# Mutations in a nanobody modelled against a BPL/LPL catalytic domain-containing protein

The target is a BPL/LPL catalytic domain-containing protein from Viridiplantae.

Target sequence: MTGGLQNGARPVMRMLRLKGFPIFQQLLLEERLLRTSNDNWCVINDGTSPPAIVMGISGKPEKLLDVEKVVKDDLCVIKRFSGGGTVVVDEDTLFVSLICSRSAVPDLQLYPRHIMNWTELLYVPVFEKVHGFKLREHDYVFNDRKFGGNAQSITKNRWLHHTSFLWDYRDSRMAYLKVPERAPAYRQARDHSDFICRLQDFFPSREYFVDTIAEGLEHHFILGEENLNDVVDEFAERSHISSTNVLSRDDLAASLKHLS

Starting nanobody sequence: QVQLVESGGGLVQAGGSLRLSCAASGFVSRGGAMAWFRRAPGKEREFVAYIGFTGLKTEYTDSVKGRFTISRDHAKNTVSLQMNSLRPEDTAVYYCAKVGFSSGEPFSYWGQGTRVTVSA

In silico complex, binder last:
Amino acid sequence: MTGGLQNGARPVMRMLRLKGFPIFQQLLLEERLLRTSNDNWCVINDGTSPPAIVMGISGKPEKLLDVEKVVKDDLCVIKRFSGGGTVVVDEDTLFVSLICSRSAVPDLQLYPRHIMNWTELLYVPVFEKVHGFKLREHDYVFNDRKFGGNAQSITKNRWLHHTSFLWDYRDSRMAYLKVPERAPAYRQARDHSDFICRLQDFFPSREYFVDTIAEGLEHHFILGEENLNDVVDEFAERSHISSTNVLSRDDLAASLKHLS
Amino acid sequence: QVQLVESGGGLVQAGGSLRLSCAASGFVSRGGAMAWFRRAPGKEREFVAYIGFTGLKTEYTDSVKGRFTISRDHAKNTVSLQMNSLRPEDTAVYYCAKVGFSSGEPFSYWGQGTRVTVSA
């Protein structure tokens, strides 16, 4: 057999394909799988509803968001358990989350840079027909335009790498986000519309893109497909400390006090 | 209840062809990798062919490359093995297998097998 079957070089990965799943529930599931499972997972969510803002665990709304617009429009703001930047997510955001044990990728050191570099290798065949694919800092780009943002959470024996891919986006929703004080160097002070691009311009369909990701994963894993209800039932009663939460209106109001 | 059922085995002369089929029932998910294995008389079970989650990635043991073709139909939840240019050494019980998540082994679900006999 090739090096992945029956000889232990290619471990099993449990794949869960979701469509339109609420991002808060997705993040709760991801955190639970990271902390309470011993298996390797890929969770794909093909769009989310309702729209939301997702901030890294240390993000500060007053520095990253137009808080007055967010409050006025009653947009949900979530702090996730991983680090990294801030995104607006909606029905045209595609999520791919890898949640793996230390042994899932032989010789991989569990540091953010090493995991990021390995995922670039994973995604090379997925994006091979588009010129200029590479990892720049924490982003997947075509040349100098971002289409995917990454964040990670790493424990002693497990790691998570999750990506929000821009299939499409709305300029009106990008308006909730400020340009961060520590923007990536390659951004060069560009506005969002000049800094990002849309995967829909490069792929024939969302289904094709998701299938191509699965094909890329099969080079490294033997994929089994999971059903959401079975996964929820399997893990429902496993306890863990959760860091994922929704910011309350009081939290957002307190950030407005800093805008004199 | 999950179940894999093979069919299409039989007696064939060397140089002939057979098509094996494996019907999967009771599985909620229709993705997941599948494979064919075989056990010849007096020998251990060996890998024959693999088809991946998407149906695009296939792998074969060296002795069957160019002669056997694995395929799957996700709508019918079936996997097939087209066996051409059969040789007496292909005589075996052929088993269908599907990826599972128990015991650390990649393939946890197995059919009962279908017998293939290739006469000289």
């Amino acid at each position: 057999m090739t090096g992945g079957l029956q000889n232990g070089a290619r471990p099993v990965m449990r794949m869960l394909r979701l469509k339109g799943f609420p991002i808060f529930q997705q993040l709760l599931l991801e955190e639970r799988l990271l902390r309470t499972s011993n298996d390797n997972w890929c969770v794909i969510n093909d769009g989310t509803s309702p729209p939301a803002i997702v901030m890294g665990i240390s993000g500060k709304p007053e520095k990253l968001l137009d808080v007055e617009k967010v409050v006025k429009d009653d947009l949900c703001v979530i702090k996730r358990f991983s680090g990294g930047g801030t995104v607006v997510v909606d029905e045209d955001t595609l999520f791919v989350s890898l949640i793996c044990s230390r042994s899932a990728v032989p010789d991989l050191q569990l540091y953010p840079r090493h995991i990021m570099n390995w995922t670039e290798l994973l995604y090379v065949p997925v994006f091979e027909k588009v010129h200029g694919f590479k990892l720049r800092e924490h982003d997947y780009v075509f040349n100098d335009r971002k289409f995917g943002g990454n964040a990670q959470s790493i424990t002693k024996n497990r790691w998570l790498h999750h990506t929000s891919f821009l299939w499409d986006y709305r300029d009106s929703r990008m308006a909730y986000l400020k340009v961060p004080e520590r923007a990536p160097a390659y951004r060069q002070a560009r506005d969002h519309s000049d800094f990002i691009c849309r995967l829909q311009d490069f792929f024939p369909s969302r289904e094709y893109f998701v299938d191509t990701i699965a094909e890329g994963l099969e080079h490294h894993f033997i994929l089994g497909e999971e059903n959401l209800n079975d996964v929820v039932d399997e893990f429902a009663e496993r306890s863990h400390i959760s860091s994922t939460n929704v910011l309350s209106r009081d939290d957002l109001a307190a950030s407005l006090k800093h805008l004199s | 209840q999950v179940q894999l059922v093979e069919s299409g085995g039989g007696l064939v002369q060397a140089g002939g062809s057979l098509r094996l089929s494996c019907a999967a029932s009771g599985f909620v998910s229709r993705g997941g990798a599948m494979a064919w294995f075989r056990r010849a008389p007096g020998k251990e079970r060996e890998f024959v062919a693999y088809i991946g989650f998407t149906g695009l990635k296939t792998e074969y043991t060296d002795s069957v490359k160019g002669r056997f073709t694995i395929s799957r139909d996700h709508a019918k939840n079936t996997v097939s093995l087209q066996m051409n240019s059969l040789r007496p050494e292909d005589t075996a019980v052929y088993y269908c297998a599907k990826v599972g998540f128990s015991s650390g082994e990649p393939f946890s679900y197995w059919g009962q097998g279908t017998r293939v006999t290739v006469s000289a």

Every structure and outcome below reflects a computed prediction of the interface, not a laboratory measurement.

## Trial 1: Phe53Arg

The nanobody's Phe53, in CDR2, lies against target Met15, Arg17, Ala214, Glu218, Leu223 and Glu225, and its backbone hydrogen-bonds to Glu218. Replacing it with arginine is disfavored by the calculation, so the starting design stays.

Arg53 forms salt bridges with target Asp211 and Glu225, but it leaves Leu223 and sits near the positive Arg17. The nanobody's Thr54 also loses its hydrogen bond to target Glu218. The new ion pairs apparently do not repay the repulsion and lost packing.

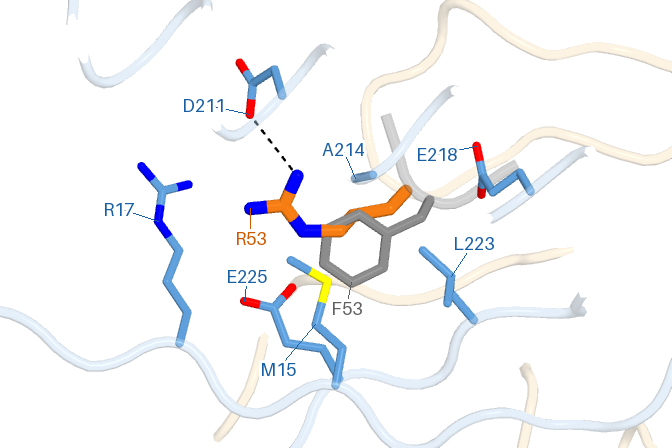
Phe53Arg, with the old side chain in gray, the new one in orange and target residues, including Arg17, Asp211 and Glu225, in blue. Each close-up shows one of several predicted models, with close polar atoms joined by dashes; the text follows the consensus of the predictions, so the two can differ.

## Trial 2: Val99Thr

Val99, in CDR3, contacts target Val12, Ile222, Leu223 and Gly224. The calculation strongly disfavors threonine here, and valine is kept.

The variant cannot be placed reliably on the target, so its contacts are unknown. Threonine has nearly the shape of valine, which suggests that the cost comes from putting a hydroxyl into a largely nonpolar patch.

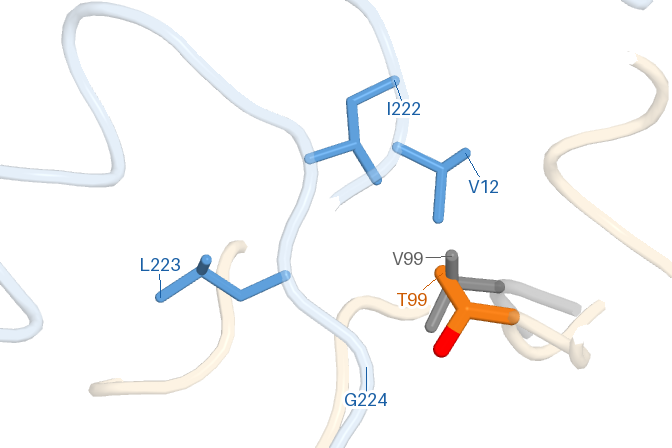
Val99Thr, shown with target Val12, Ile222, Leu223 and Gly224.

## Trial 3: Val28Thr

In CDR1, Val28 rests against target Asn227. Its mutation to threonine is favored, and the variant becomes the best design so far.

Thr28 hydrogen-bonds to target Asp230. Elsewhere, the nanobody's Phe53 gains contact with target Gly224, while Thr54 loses its bond to target Glu218. The surroundings of position 28 are polar, and the hydroxyl probably helps because it finds a carboxylate partner.

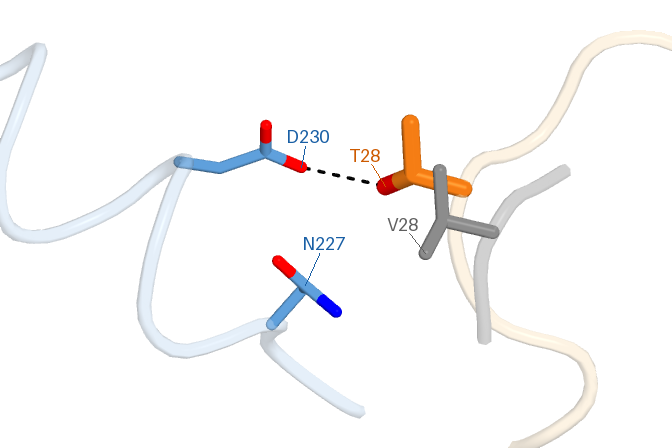
Val28Thr beside target Asn227 and Asp230.

## Trial 4: Lys57Ile

Lys57, in CDR2, touches target Glu218 and lies close to the like charge of target Arg10. With isoleucine the calculation shows no real preference, so lysine remains.

Ile57 removes the charge conflict and contacts target Glu218 and His219, and the nanobody's Thr54 regains its bond to Glu218. However, Ser29 loses a hydrogen bond to the backbone of target Glu225, and Val99 leaves target Gly224. The gains and losses may simply cancel.

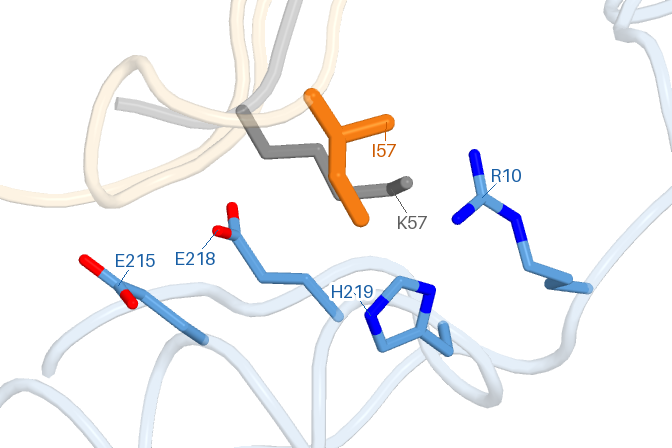
Lys57Ile among target Arg10, Glu215, Glu218 and His219.

## Trial 5: Thr54Asn

In the best design so far, Thr54 of CDR2 touches target Asp211 and Glu215. Asparagine is neither favored nor disfavored, and it is not carried forward.

Asn54 only grazes target Asp211, while the nanobody's Ser29 shifts its hydrogen bond from the backbone of target Glu225 to its side chain. The packing that threonine supplies seems to contribute little in this design.

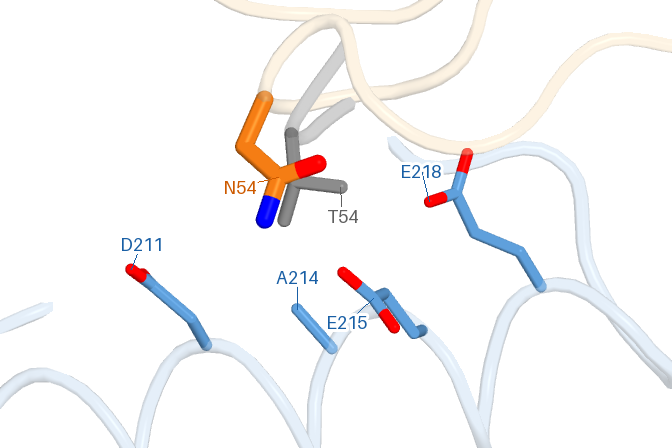
Thr54Asn with target Asp211, Ala214, Glu215 and Glu218.

## Trial 6: Gly52His

Gly52, in CDR2, makes only glancing contact with target Glu218. Histidine in its place is heavily disfavored, and glycine stays.

His52 does pack against Glu218, but the nanobody's Lys57 loses its own contact with that residue. Its Phe53 and framework Phe47 also lose target Gly224 and Gly4, respectively. A bulky ring may displace its neighbors, or the loop may need a backbone conformation that glycine adopts more easily.

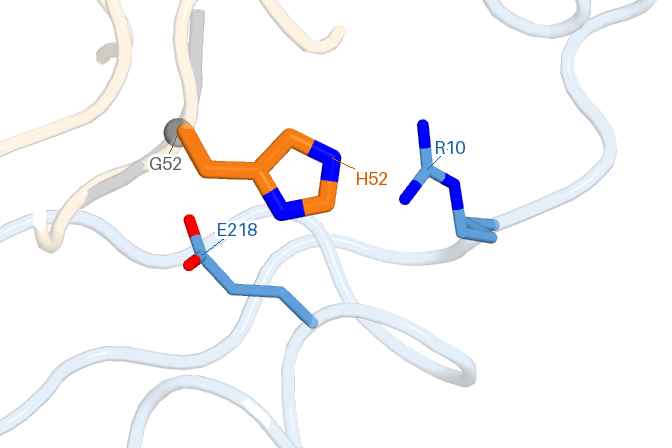
Gly52His near target Arg10 and Glu218.

## Trial 7: Phe53Asp

The nanobody's Phe53 now contacts target Met15, Arg17, Leu223, Gly224 and Glu225, with its backbone still bonded to Glu218. The calculation disfavors aspartate by a wide margin, and the mutation is dropped.

No dependable binding arrangement emerges for this variant. A plausible reason is that aspartate removes the nonpolar packing and brings a negative charge near target Glu218 and Glu225.

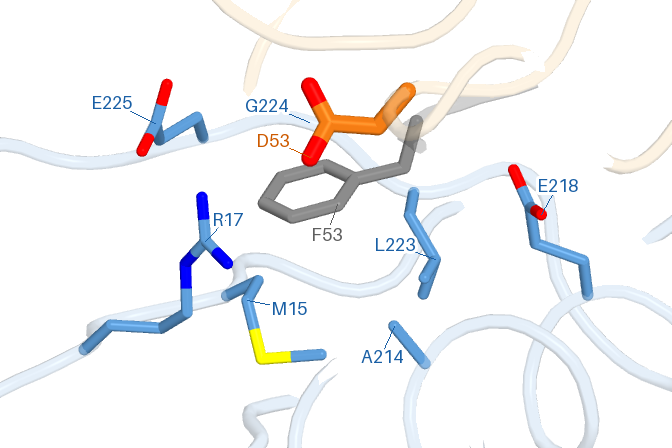
Phe53Asp laid onto the earlier design's pose, with target Met15, Arg17, Glu218, Leu223 and Glu225.

## Trial 8: Phe53Leu

This mutation replaces the same ring, which spans target Met15, Arg17 and Leu223 through Glu225, with leucine. It is favored by the calculation and joins Val28Thr in the best design so far.

Leu53 keeps the backbone bond to target Glu218 and the packing against Leu223 and Glu225, though it no longer reaches Met15, Arg17 or Gly224. The nanobody's Val99 also leaves Gly224, but Thr54 recovers its contact with target Ala214 and its hydrogen bond to Glu218. Given the results for arginine and aspartate, the site appears to prefer a nonpolar residue, and a smaller one may let the loop settle more closely.

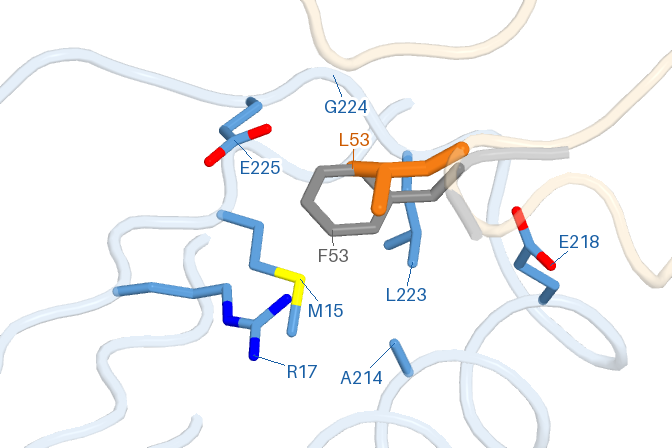
Phe53Leu with target Met15, Arg17, Ala214, Glu218, Leu223 and Glu225.

## Trial 9: Leu56Lys

Leu56, in CDR2, lies against target Glu215. The calculation favors lysine, which is carried forward with Thr28 and Leu53.

Lys56 preserves the packing and adds a salt bridge to Glu215, with no contact changes elsewhere. Its methylene chain probably stands in for leucine, while its charged tip complements this acidic target helix.

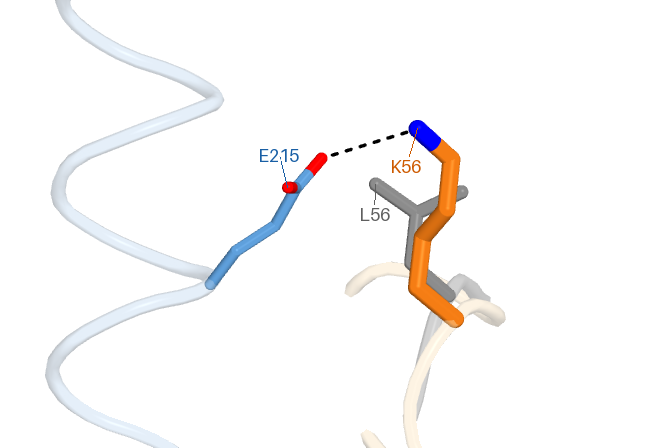
Leu56Lys beside target Glu215.

## Trial 10: Lys57Asp

The nanobody's Lys57 now touches both target Glu218 and the similarly charged Arg10. Reversing its charge with aspartate leaves the prediction about level, and lysine is retained.

Asp57 forms a salt bridge with Arg10 but sits against the negative Glu218. Between target residues of opposite sign, either charge seems to bring both an attraction and a repulsion.

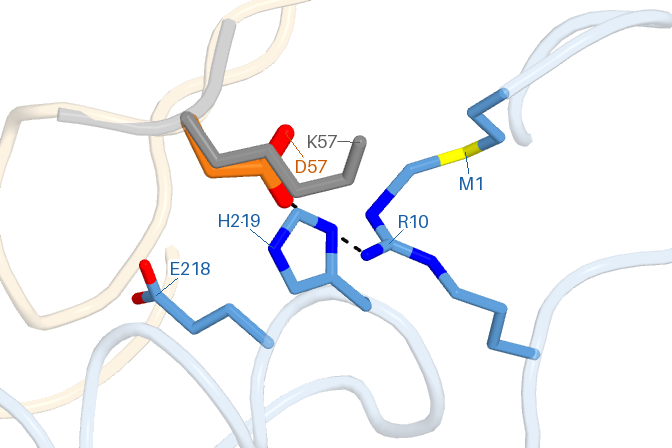
Lys57Asp with target Arg10, Glu218 and His219.

## Trial 11: Ala33Met

Ala33, in CDR1, shares a backbone-to-backbone hydrogen bond with Leu223 in a target strand. Methionine is strongly disfavored, so the best design so far is unchanged.

Met33 keeps that bond and packs against target Ile222, but the nanobody's Tyr50 loses Ile222 and instead hydrogen-bonds to target Arg10. Leu53 loses contact with target Glu225, and Gly31 shifts its bond to that residue's backbone. The long side chain probably crowds a closely fitted region, although these changes do not clearly explain so large a penalty.

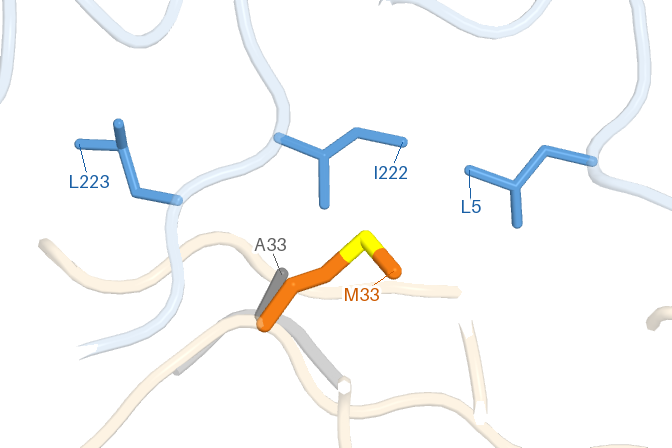
Ala33Met with target Leu5, Ile222 and Leu223.

## Trial 12: Glu105Ala

Glu105, in CDR3, has no lasting contact with the target. The calculation is essentially indifferent to alanine, and the mutation is not kept.

Ala105 likewise finds no steady partner, and the only loss is between the nanobody's Phe47 and target Gly4. This position appears to lie outside the working interface.

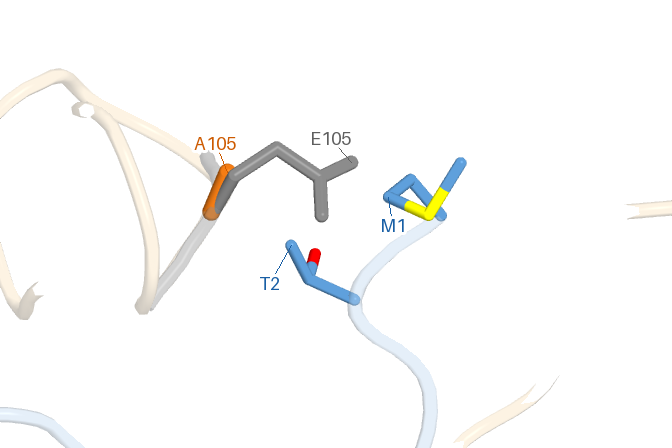
Glu105Ala, shown with target Met1 and Thr2.

## Trial 13: Lys57Ile

Isoleucine again replaces the lysine that touches target Arg10 and Glu218, this time in a nanobody carrying Leu53 and Lys56. The variant comes out about even with the best design so far, and Lys57 stays.

As before, Ile57 contacts target Glu218 and His219. The nanobody's Ser29 gains contact with target Glu226, and Gly31 gains a backbone-to-backbone bond with target Glu225. A neutral result in both backgrounds suggests that relieving the repulsion from Arg10 offers little net benefit.

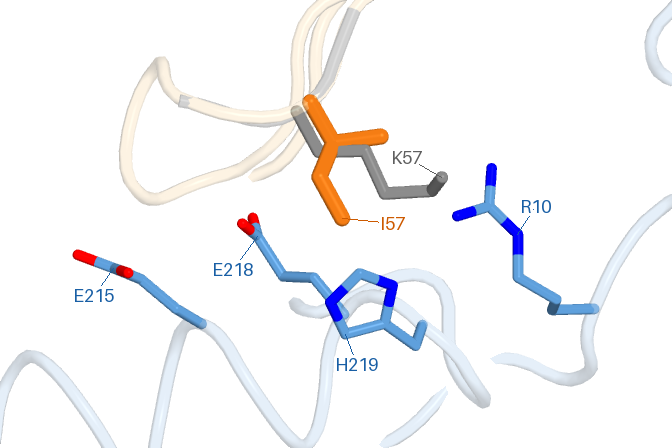
Lys57Ile with target Arg10, Glu215, Glu218 and His219.

## Trial 14: Lys57Thr

Here the same lysine, lying against target Arg10 and Glu218, becomes threonine. Neither residue is clearly favored, so the design keeps lysine.

Thr57 packs against Glu218 and hydrogen-bonds to it. Positive, negative, nonpolar and polar residues all touch Glu218 from this position and all fare alike, which points to a tolerant site.

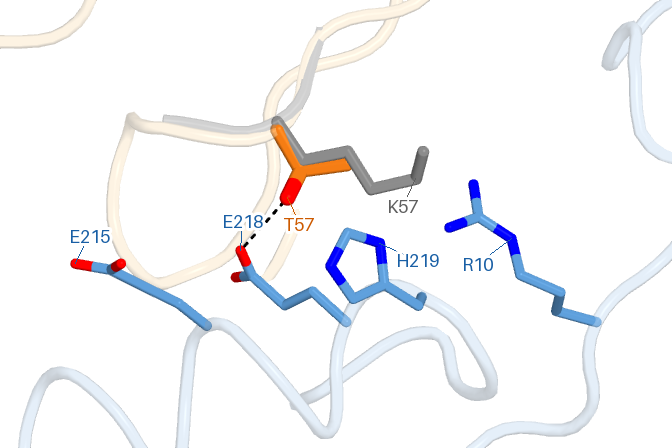
Lys57Thr among target Arg10, Glu215, Glu218 and His219.

## Trial 15: Gly32Tyr

Gly32, in CDR1, lightly brushes target Leu223, Gly224 and Glu225. The calculation sharply disfavors tyrosine, and glycine is retained.

Despite its size, Tyr32 makes no firmer contact with those residues. The nanobody's Thr28 loses its packing against target Asp230, and Gly31 shifts its hydrogen bond to the backbone of target Glu225. The contacts explain the large effect only in part; the ring may strain a loop that relies on glycine to lie along the target strand.

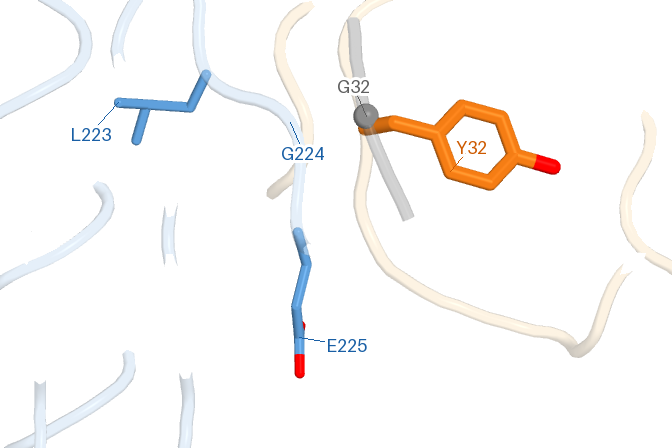
Gly32Tyr beside target Leu223, Gly224 and Glu225.

## Val28Thr + Phe53Leu + Leu56Lys

The best design overall is Val28Thr + Phe53Leu + Leu56Lys. The calculation strongly favors it over the start, and its interface is predicted with confidence.

Final nanobody sequence: QVQLVESGGGLVQAGGSLRLSCAASGFTSRGGAMAWFRRAPGKEREFVAYIGLTGKKTEYTDSVKGRFTISRDHAKNTVSLQMNSLRPEDTAVYYCAKVGFSSGEPFSYWGQGTRVTVSA

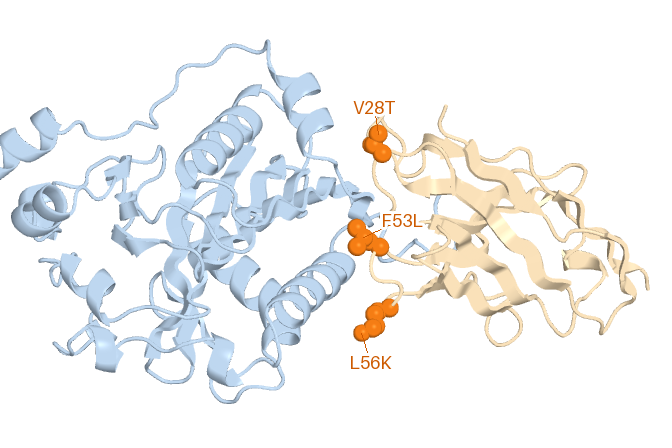
The final complex, with the target in pale blue, the nanobody in pale orange and the side chains of Val28Thr + Phe53Leu + Leu56Lys as orange spheres.

The predictions favor a binder that lies along the target strand from Ile222 to Glu225, held by backbone hydrogen bonds from its Gly31 and Ala33 and by nonpolar packing. Its Val99 covers target Val12 and Ile222, and position 53 does best with a hydrophobic residue, leucine ahead of phenylalanine. The nanobody's Phe47, Tyr50, Phe101, Pro106 and Phe107 extend the packing, and its Glu59 pairs with target Arg10, though no trial tests these residues.

Toward the target's acidic helices, the predictions favor a hydrogen-bond donor such as threonine at position 28, facing Asp230, and a positive side chain at position 56, facing Glu215. Binder positions 54, 57 and 105 tolerate the substitutions tried.

The changes to avoid, according to the predictions, are a charge at binder position 53, a hydroxyl at 99, and bulky side chains in place of Gly32, Ala33 or Gly52. An added contact tends to be favored only when it leaves the surrounding fit largely intact.